The surface of Salmolysin, from Selenomonadales, that this 81-residue minibinder was modelled to cover is largely helical, with hydrophobic side chains interspersed among polar and charged ones. All structures and changes in binding described here were computed, not measured.

Target sequence: MFLEKSLGYTICTIARKIHQNLTHKFSPYNITPEQWIVLNQIHINKNISQKKLADIIQKDPNNVKVLVDKLEQKDLIKRASNPNDKRAFFLSTTNKGIELINTLNKVDISVISDVEKSLTKEENIMLLELLSKIEKNFSSSSK

Starting binder sequence: MRRFSDSMVRELRIQGEFVASSRGPSVQIGREFLEAFDAASPEERVAVARRYAALLEPFRGGFYYSPAAALLRVAKRLLAQ

This is the structural model for those sequences.
């Protein structure tokens, strides 16, 4: 008797396992994957407003505010006055934030290695091609 | 004269299309990279890869699932040959 696994169930299961691995590897650094995304976007977009940040990452502004406040509490980002609007702030990374980003880039690479280690280079490329075909079924189908 | 293997070109396209279907400031960079790479002769493709790796460098870190970081990684492999 065979246990049959659907393609969709398998993809979802693997995605959850990869995310759990990333969360586990980030836990010693006291940062969540969600906080990491926000920290990285602030670093990339230098002097970004919180409103623009929420738009770029497509998250609710209140959720973004919570993540920004957490990062500031950890001294990973800082606020600066907007010279064109004194009630608004620009966000930027601190030296501590930059050091953490550099460390976590290495952790991110280790998660990539864990995913790919059982596959040849050609198998990885073929798998990406097949997944891209599936993904196109869901792109821009909803609002 | 440098040439890129068919498999490297395929990987570049896959990662560039992932960037183009994402959101944020890297979308236009990814789209332009694919267009420039396709239009370039084999001899010019190293210069295209170098230019767009520089534009993608700010995205090098980020989340494991970042299309821009993956595209940058491919560009760097092209340049390391």
């Amino acid at each position: 008797m065979f246990l049959e696994k659907s393609l969709g169930y398998t993809i979802c299961t693997i995605a959850r396992k990869i995310h759990q691995n990333l969360t586990h590897k980030f836990s010693p650094y006291n940062i969540t994957p969600e906080q990491w995304i926000v920290l990285n976007q602030i670093h990339i977009n230098k002097n970004i407003s919180q409103k623009k940040l929420a738009d770029i990452i497509q998250k609710d502004p209140n959720n973004v505010k919570v993540l920004v406040d957490k990062l500031e509490q950890k001294d990973l980002i800082k606020r600066a006055s907007n010279p064109n609007d004194k009630r608004a702030f620009f966000l930027s990374t601190t030296n501590k934030g930059i050091e953490l980003i550099n460390t976590l880039n290495k952790v991110d690479i280790s998660v990539i290695s864990d995913v790919e280690k059982s596959l040849t280079k050609e198998e990885n490329i073929m798998l990406l091609e097949l997944l891209s075909k599936i993904e196109k079924n869901f792109s821009s189908s909803s609002k | 004269m440098r040439r890129f293997s068919d498999s490297m070109v395929r990987e570049l396209r896959i990662q560039g299309e992932f960037v183009a279907s994402s959101r944020g400031p890297s979308v236009q960079i990814g789209r332009e990279f694919l267009e420039a790479f396709d239009a370039a002769s084999p001899e010019e493709r190293v210069a295209v890869a170098r230019r767009y790796a520089a534009l993608l460098e700010p995205f090098r870190g980020g989340f494991y699932y970042s299309p821009a970081a993956a595209l940058l990684r491919v560009a760097k492999r092209l340049l390391a040959q």

Each mutant was compared with the parent sequence, meaning the best design up to that point. Its replacements were carried forward only if it became the new parent.

The first mutant combined Arg23→Asn and Phe63→Val in the binder's loops. Neither original residue had assignable contacts, because the starting design could not be placed reliably on the target. The mutant was a poorer predicted binder. Its placement was also uncertain, so no contacts explained the difference.

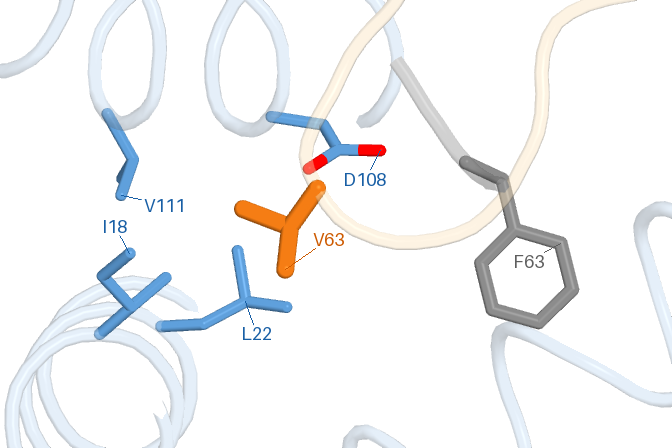
Phe63→Val near target Leu22, Asp108 and Val111, with the old binder laid onto the new pose (old side chain gray, new orange, target residues blue). In every panel, a dashed line is a polar contact in that particular model; some don't hold up in repeat predictions, and the text doesn't count them.

Ser21→Arg, in the binder's first helix, and Gly61→Thr, in a loop, were made in the same unplaced starting design. The result was a far better predicted binder and became the parent sequence. Arg21 hydrogen-bonded to target Ser132 and formed a salt bridge with Glu135, although it also lay against the like-charged Lys136. Thr61 made backbone and side-chain hydrogen bonds to target Asn40 and touched Ile101 and Asn105. Together they probably anchored two separate parts of the binder.

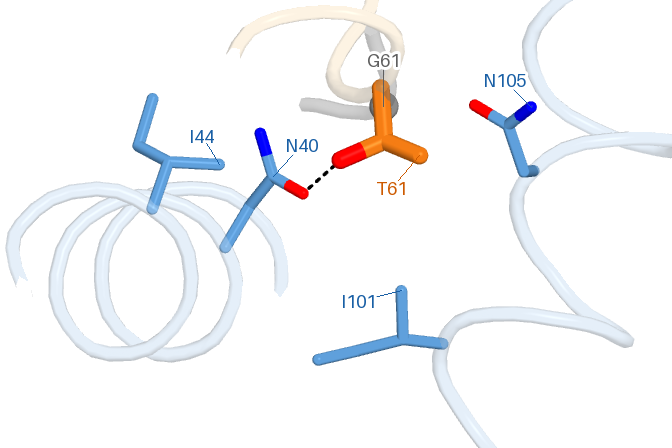
Gly61→Thr with target Asn40, Ile44, Ile101 and Asn105.

The next mutant carried Glu11→Gln, Ile14→Tyr, Pro25→Ser and Phe59→Tyr. In the first helix, Glu11 had paired with target Lys121 and touched Ile125, while Ile14 lay on target Leu128 and Glu129. The loop residues Pro25 and Phe59 had met target Asn45 and Ile44, respectively. This was a far poorer predicted binder, with no dependable pose. A bulky tyrosine at position 14 may have crowded the facing helix.

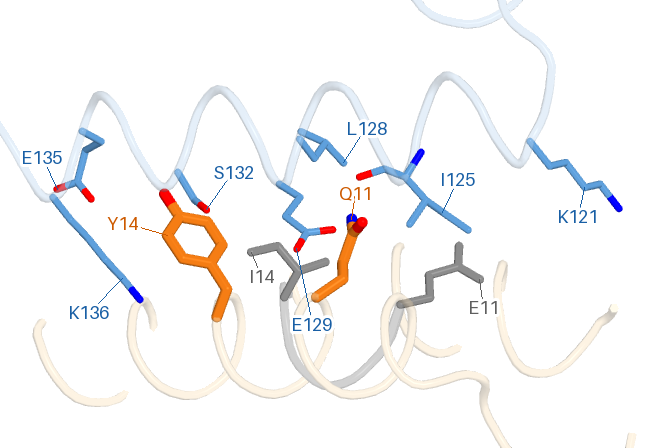
Ile14→Tyr and Glu11→Gln with target Lys121, Ile125, Leu128 and Glu129.

Phe18→Gln, Arg23→Asn, Thr61→Pro and Phe63→Ala were then combined. Besides Thr61's bonds to target Asn40, the parent had Phe18 against target Leu128 and Ser132, Arg23 paired with target Asp55, and Phe63 touching target Ile112 while its backbone bonded to Asp108. A much poorer predicted binder resulted, and it could not be placed reliably. Losing two aromatic rings, a charge and a hydroxyl probably weakened several patches at once.

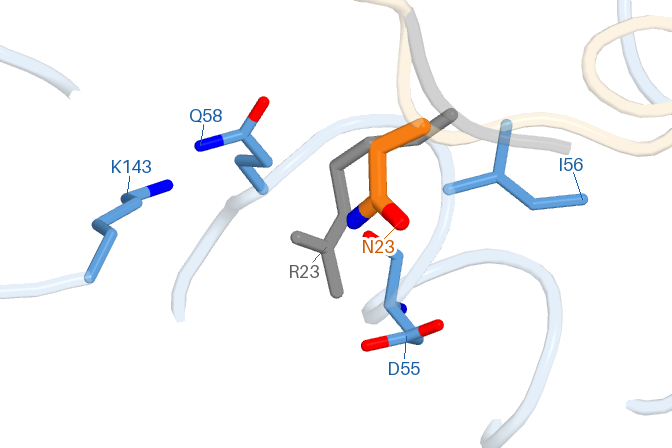
Arg23→Asn near target Asp55, Ile56 and Gln58, with the mutant laid onto the parent's pose.

Ile14→Leu was paired with Arg77→Tyr. Ile14 had rested on target Leu128 and Glu129, and Arg77, in the binder's fourth helix, had been near the like-charged target Lys121. The pair gave a far poorer predicted binder of uncertain position, despite removing a possible repulsion. Leucine branches further from the backbone than isoleucine and may have fitted badly, though the tyrosine could also have been responsible.

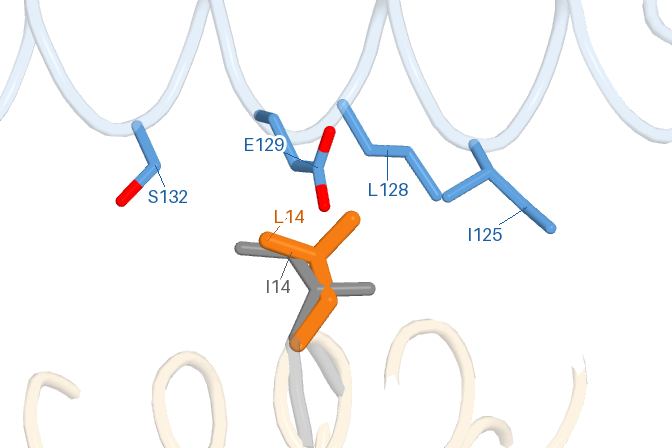
Ile14→Leu near target Ile125, Leu128 and Glu129, superimposed on the parent's pose.

Glu11→Leu and Ile14→Pro altered the residues facing target Lys121, Ile125, Leu128 and Glu129. The mutant was a much poorer predicted binder and lacked a reliable pose. Leucine cannot form a salt bridge, and proline, which has no backbone amide hydrogen, probably disrupted the binder's first helix.

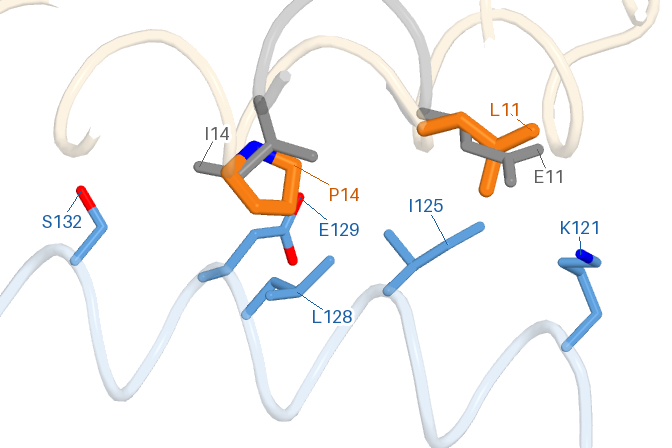
Glu11→Leu and Ile14→Pro near target Lys121, Ile125 and Leu128, superimposed on the parent's pose.

Another mutant comprised Ser7→Ala, Glu11→Lys, Thr61→Gly and Gly62→Phe. Ser7 had grazed target Glu122 and Ile125, Glu11 had paired with target Lys121, and Thr61 and the Gly62 backbone had bonded to target Asn40 and Asn105, respectively. It proved a poorer predicted binder. Lys11 hydrogen-bonded to target Asn124 and Phe62 lay against target Trp36, Ile37 and Asn40, but Gly61 only brushed the surface. The new contacts apparently did not repay the lost salt bridge and loop hydrogen bonds.

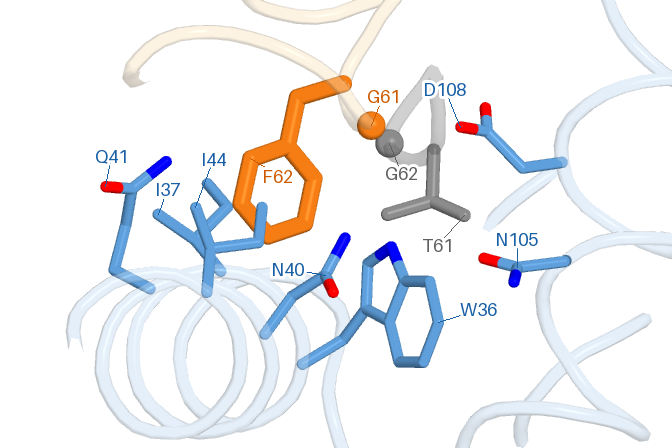
Gly62→Phe and Thr61→Gly with target Trp36, Ile37, Asn40 and Asn105.

Gly62→Arg and Phe63→Arg changed neighbours whose backbones had bonded to target Asn105 and Asp108, with the phenyl ring beside Ile112. They produced a far poorer predicted binder, for which no trustworthy pose emerged. Two long, charged side chains were probably hard to accommodate where the loop approached a partly hydrophobic surface.

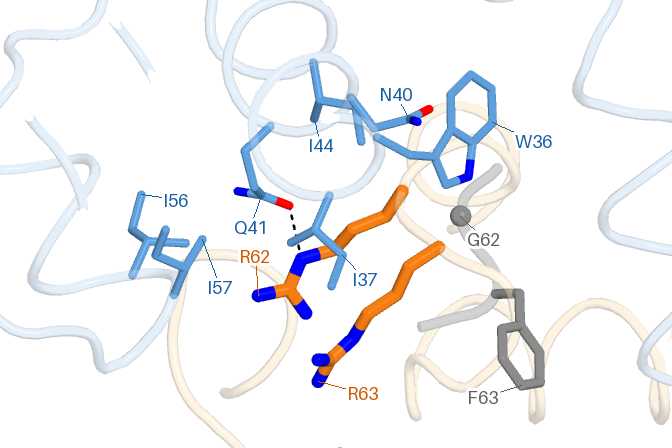
Gly62→Arg and Phe63→Arg with target Trp36, Ile37, Asn40 and Ile44.

Met8→Asp, Ile14→Val, Phe63→Pro and Ser66→Asn came next. Met8 and Ser66 had no consistent partners, whereas Ile14 had touched target Leu128 and Glu129, and Phe63 target Asp108 and Ile112. This mutant was a better predicted binder and became the parent sequence. Asp8 formed a salt bridge with target Lys121, Val14 preserved the isoleucine's contacts, and Asn66 made only glancing ones. Pro63 gave up the backbone hydrogen bond but nestled against target Ile109 and Ile112, while binder Glu17 gained a hydrogen bond to target Ser132. The new charge pair and nonpolar packing plausibly both helped, but neither was tested alone.

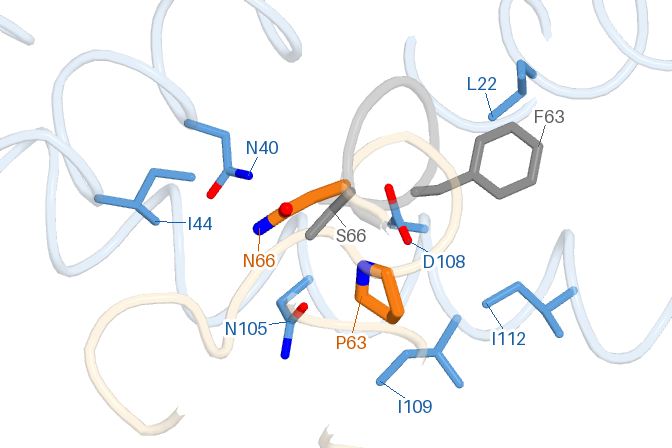
Phe63→Pro and Ser66→Asn with target Asn40, Ile44, Ile109 and Ile112.

That parent received Ser7→Phe, Asp8→Trp, Arg23→Asn and Gly62→Ser. Ser7 had skimmed the target, Asp8 and Arg23 had formed salt bridges with target Lys121 and Asp55, and the Gly62 backbone had bonded to target Asn105. The outcome was a far poorer predicted binder without a dependable placement. Removing two salt bridges was a likely cause, perhaps compounded by added bulk.

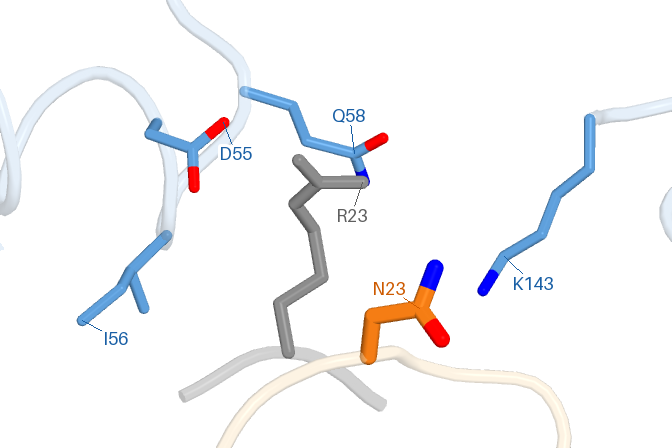
Arg23→Asn beside target Asp55, Ile56 and Gln58, superimposed on the parent's pose.

Glu11→Met, Arg21→Gln, Thr61→Ile and Pro63→His were introduced together. On the target, Glu11 had touched Ile125, Arg21 had bonded to Ser132 and Glu135, Thr61 had bonded to Asn40, and Pro63 had covered Ile109 and Ile112. The combination made a poorer predicted binder. Met11 reached target Leu128 and the His63 backbone bonded to target Asp108, but the proline's packing disappeared. Gln21 offered hydrogen bonds without a salt bridge, and Ile61 retained only target Ile101. The lost charge, hydroxyl and loop packing probably outweighed the gains.

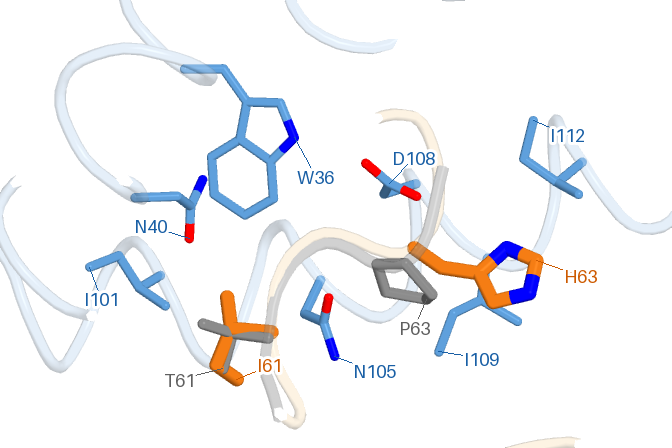
Thr61→Ile and Pro63→His with target Asn40, Ile101, Asp108 and Ile112.

The following mutant carried Asp8→Asn, Arg10→Lys, Arg23→Glu and Asn66→Asp. Salt bridges had linked Asp8 to target Lys121, Arg10 to target Glu122 and Glu129, and Arg23 to target Asp55, while Asn66 grazed target Asn40 and Ile44. It was a much poorer predicted binder. A pose remained, but all those salt bridges were gone, which probably explained the decline. Lys10 still touched target Ile125 and Glu129, yet did not reproduce arginine's pairing despite its equal charge, and Glu23 set an acid near target Asp55.

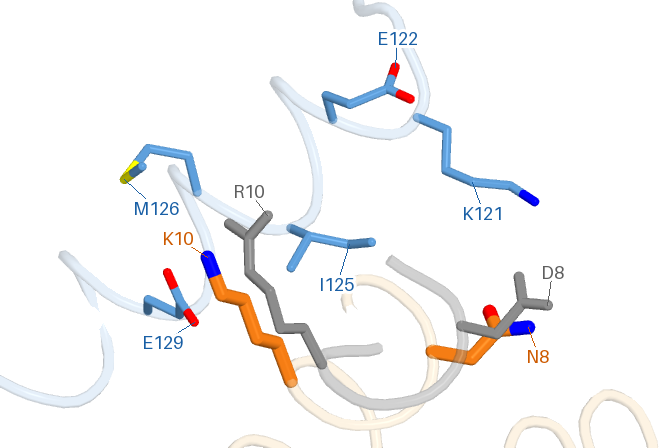
Arg10→Lys and Asp8→Asn with target Lys121, Glu122, Ile125 and Glu129.

Val14→Asp, Arg21→Ser, Pro63→Lys and Tyr64→Glu were also examined. Val14 had lain on target Leu128 and Glu129, Arg21 had paired with target Glu135, and Pro63 had touched target Ile109 and Ile112. Tyr64 had spanned target Ile18, Leu22, Asp108, Val111 and Ile112. This set yielded a far poorer predicted binder that could not be positioned with confidence. Charges were probably unwelcome on these nonpolar patches, particularly acids beside target Glu129 and Asp108.

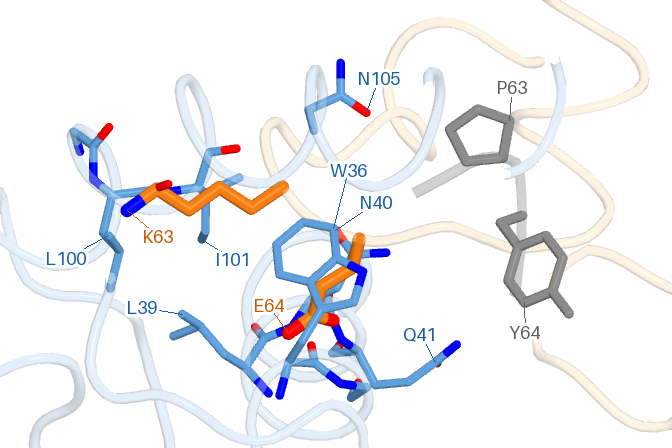
Tyr64→Glu and Pro63→Lys with target Trp36, Asn40, Ile101 and Asn105, superimposed on the parent's pose.

Pro25→Ser, Phe59→His, Tyr64→Leu and Tyr65→Ile all fell in binder loops. Pro25 had touched target Asn45, Phe59 target Ile44, Tyr64 the patch around target Val111, and Tyr65 target Leu22, Trp36 and Ile37. A better predicted binder emerged and became the parent sequence. Ser25 hydrogen-bonded to target Asn45, whereas His59 scarcely reached target Ile44. Leu64 kept all the tyrosine's partners except target Ile18, and Ile65 sat on target Trp36, Ile37 and Asn40. The added hydrogen bond or the compact aliphatic side chains may have improved the fit. Since Pro25→Ser had also appeared in a far poorer mutant, its companions there were the likelier cause of that loss.

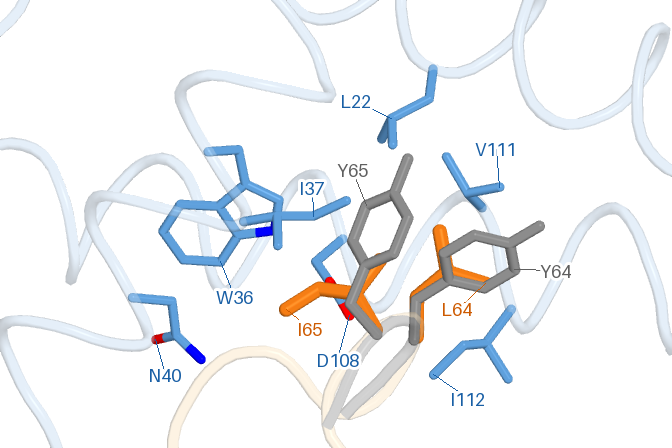
Tyr64→Leu and Tyr65→Ile with target Leu22, Trp36, Ile37 and Val111.

Phe18→Asn, Pro58→Ile, His59→Arg and Leu64→Arg were made in this parent. Phe18 had lain across target Leu128, Ser132 and Glu135, Pro58 and His59 had brushed target Ile44, and Leu64 had contacted target Leu22, Asp108, Val111 and Ile112. The mutant was a far poorer predicted binder, with an unresolved pose. Polar side chains at positions 18 and 64 probably forfeited hydrophobic packing at two separate sites.

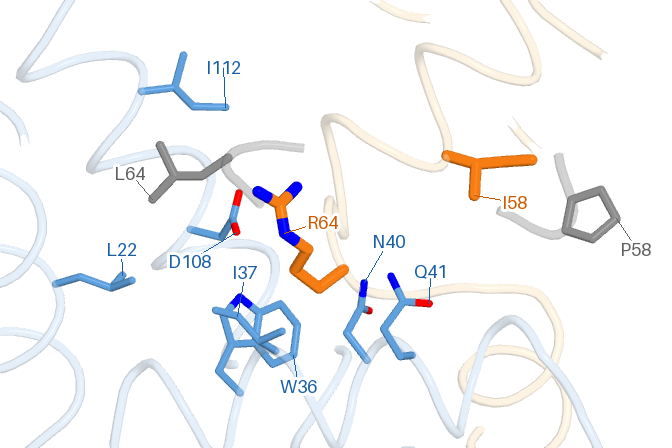
Leu64→Arg and Pro58→Ile near target Leu22, Trp36, Asp108 and Ile112, superimposed on the parent's pose.

Phe18→Gln was combined with Arg31→Lys, Pro58→Lys and Ile65→Phe. Phe18 had covered the area around target Leu128 and Ile65 that around target Trp36, while Pro58 grazed target Ile44 and Arg31, in the second helix, had no regular partner. These replacements gave a much poorer predicted binder with no reliable placement. Every mutant lacking Phe18 had fared similarly, suggesting that its ring mattered, although it was never replaced alone.

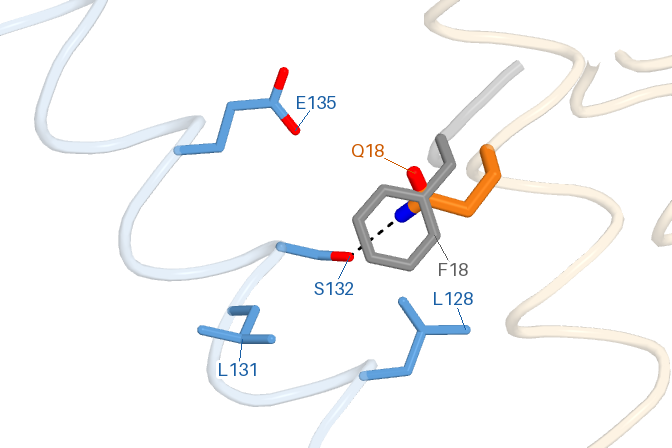
Phe18→Gln with target Leu128, Leu131, Ser132 and Glu135.

The highest-ranked design carried Met8→Asp, Ile14→Val, Ser21→Arg, Pro25→Ser, Phe59→His, Gly61→Thr, Phe63→Pro, Tyr64→Leu, Tyr65→Ile and Ser66→Asn. It was a far better predicted binder than the starting design, and its interface was modelled with confidence.

Its sequence was: MRRFSDSDVRELRVQGEFVARSRGSSVQIGREFLEAFDAASPEERVAVARRYAALLEPHRTGPLINPAAALLRVAKRLLAQ

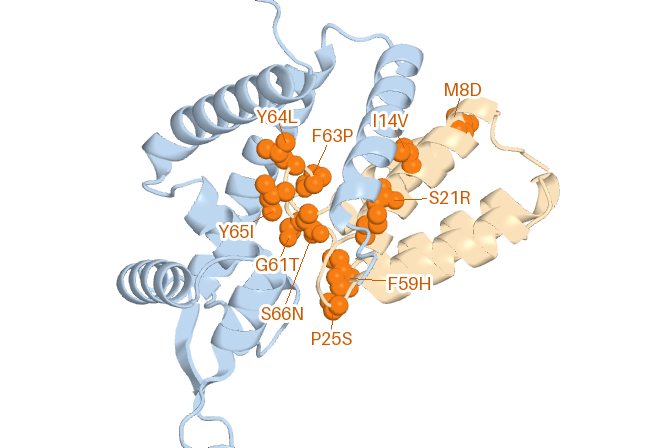
The whole final complex, with the target pale blue, the binder pale orange and side chains that differ from the start as orange spheres.

Against this target, the predictions favored a binder helix with a hydrophobic centre and complementary charges at either end. Valine or isoleucine at position 14, both β-branched, and Phe18 covered target Leu128. Around them, Asp8 paired with target Lys121, Arg10 with target Glu122 and Glu129, and Arg21 with target Glu135, while in the adjoining loop Arg23 reached target Asp55 and Ser25 target Asn45. In the other contacting loop, they favored Thr61 for hydrogen bonds to target Asn40, glycine at 62, and nonpolar Pro63, Leu64 and Ile65 against target Leu22, Trp36, Ile37, Ile109, Val111 and Ile112.

Because replacements always came in groups, the preferences at single positions remained inferences. Within that limit, the predictions argued against removing or reversing the paired charges, placing a bulky, acidic or helix-breaking residue at binder position 14, making position 18 polar, losing the hydroxyl at 61, enlarging 62, or introducing charge at 63 and 64.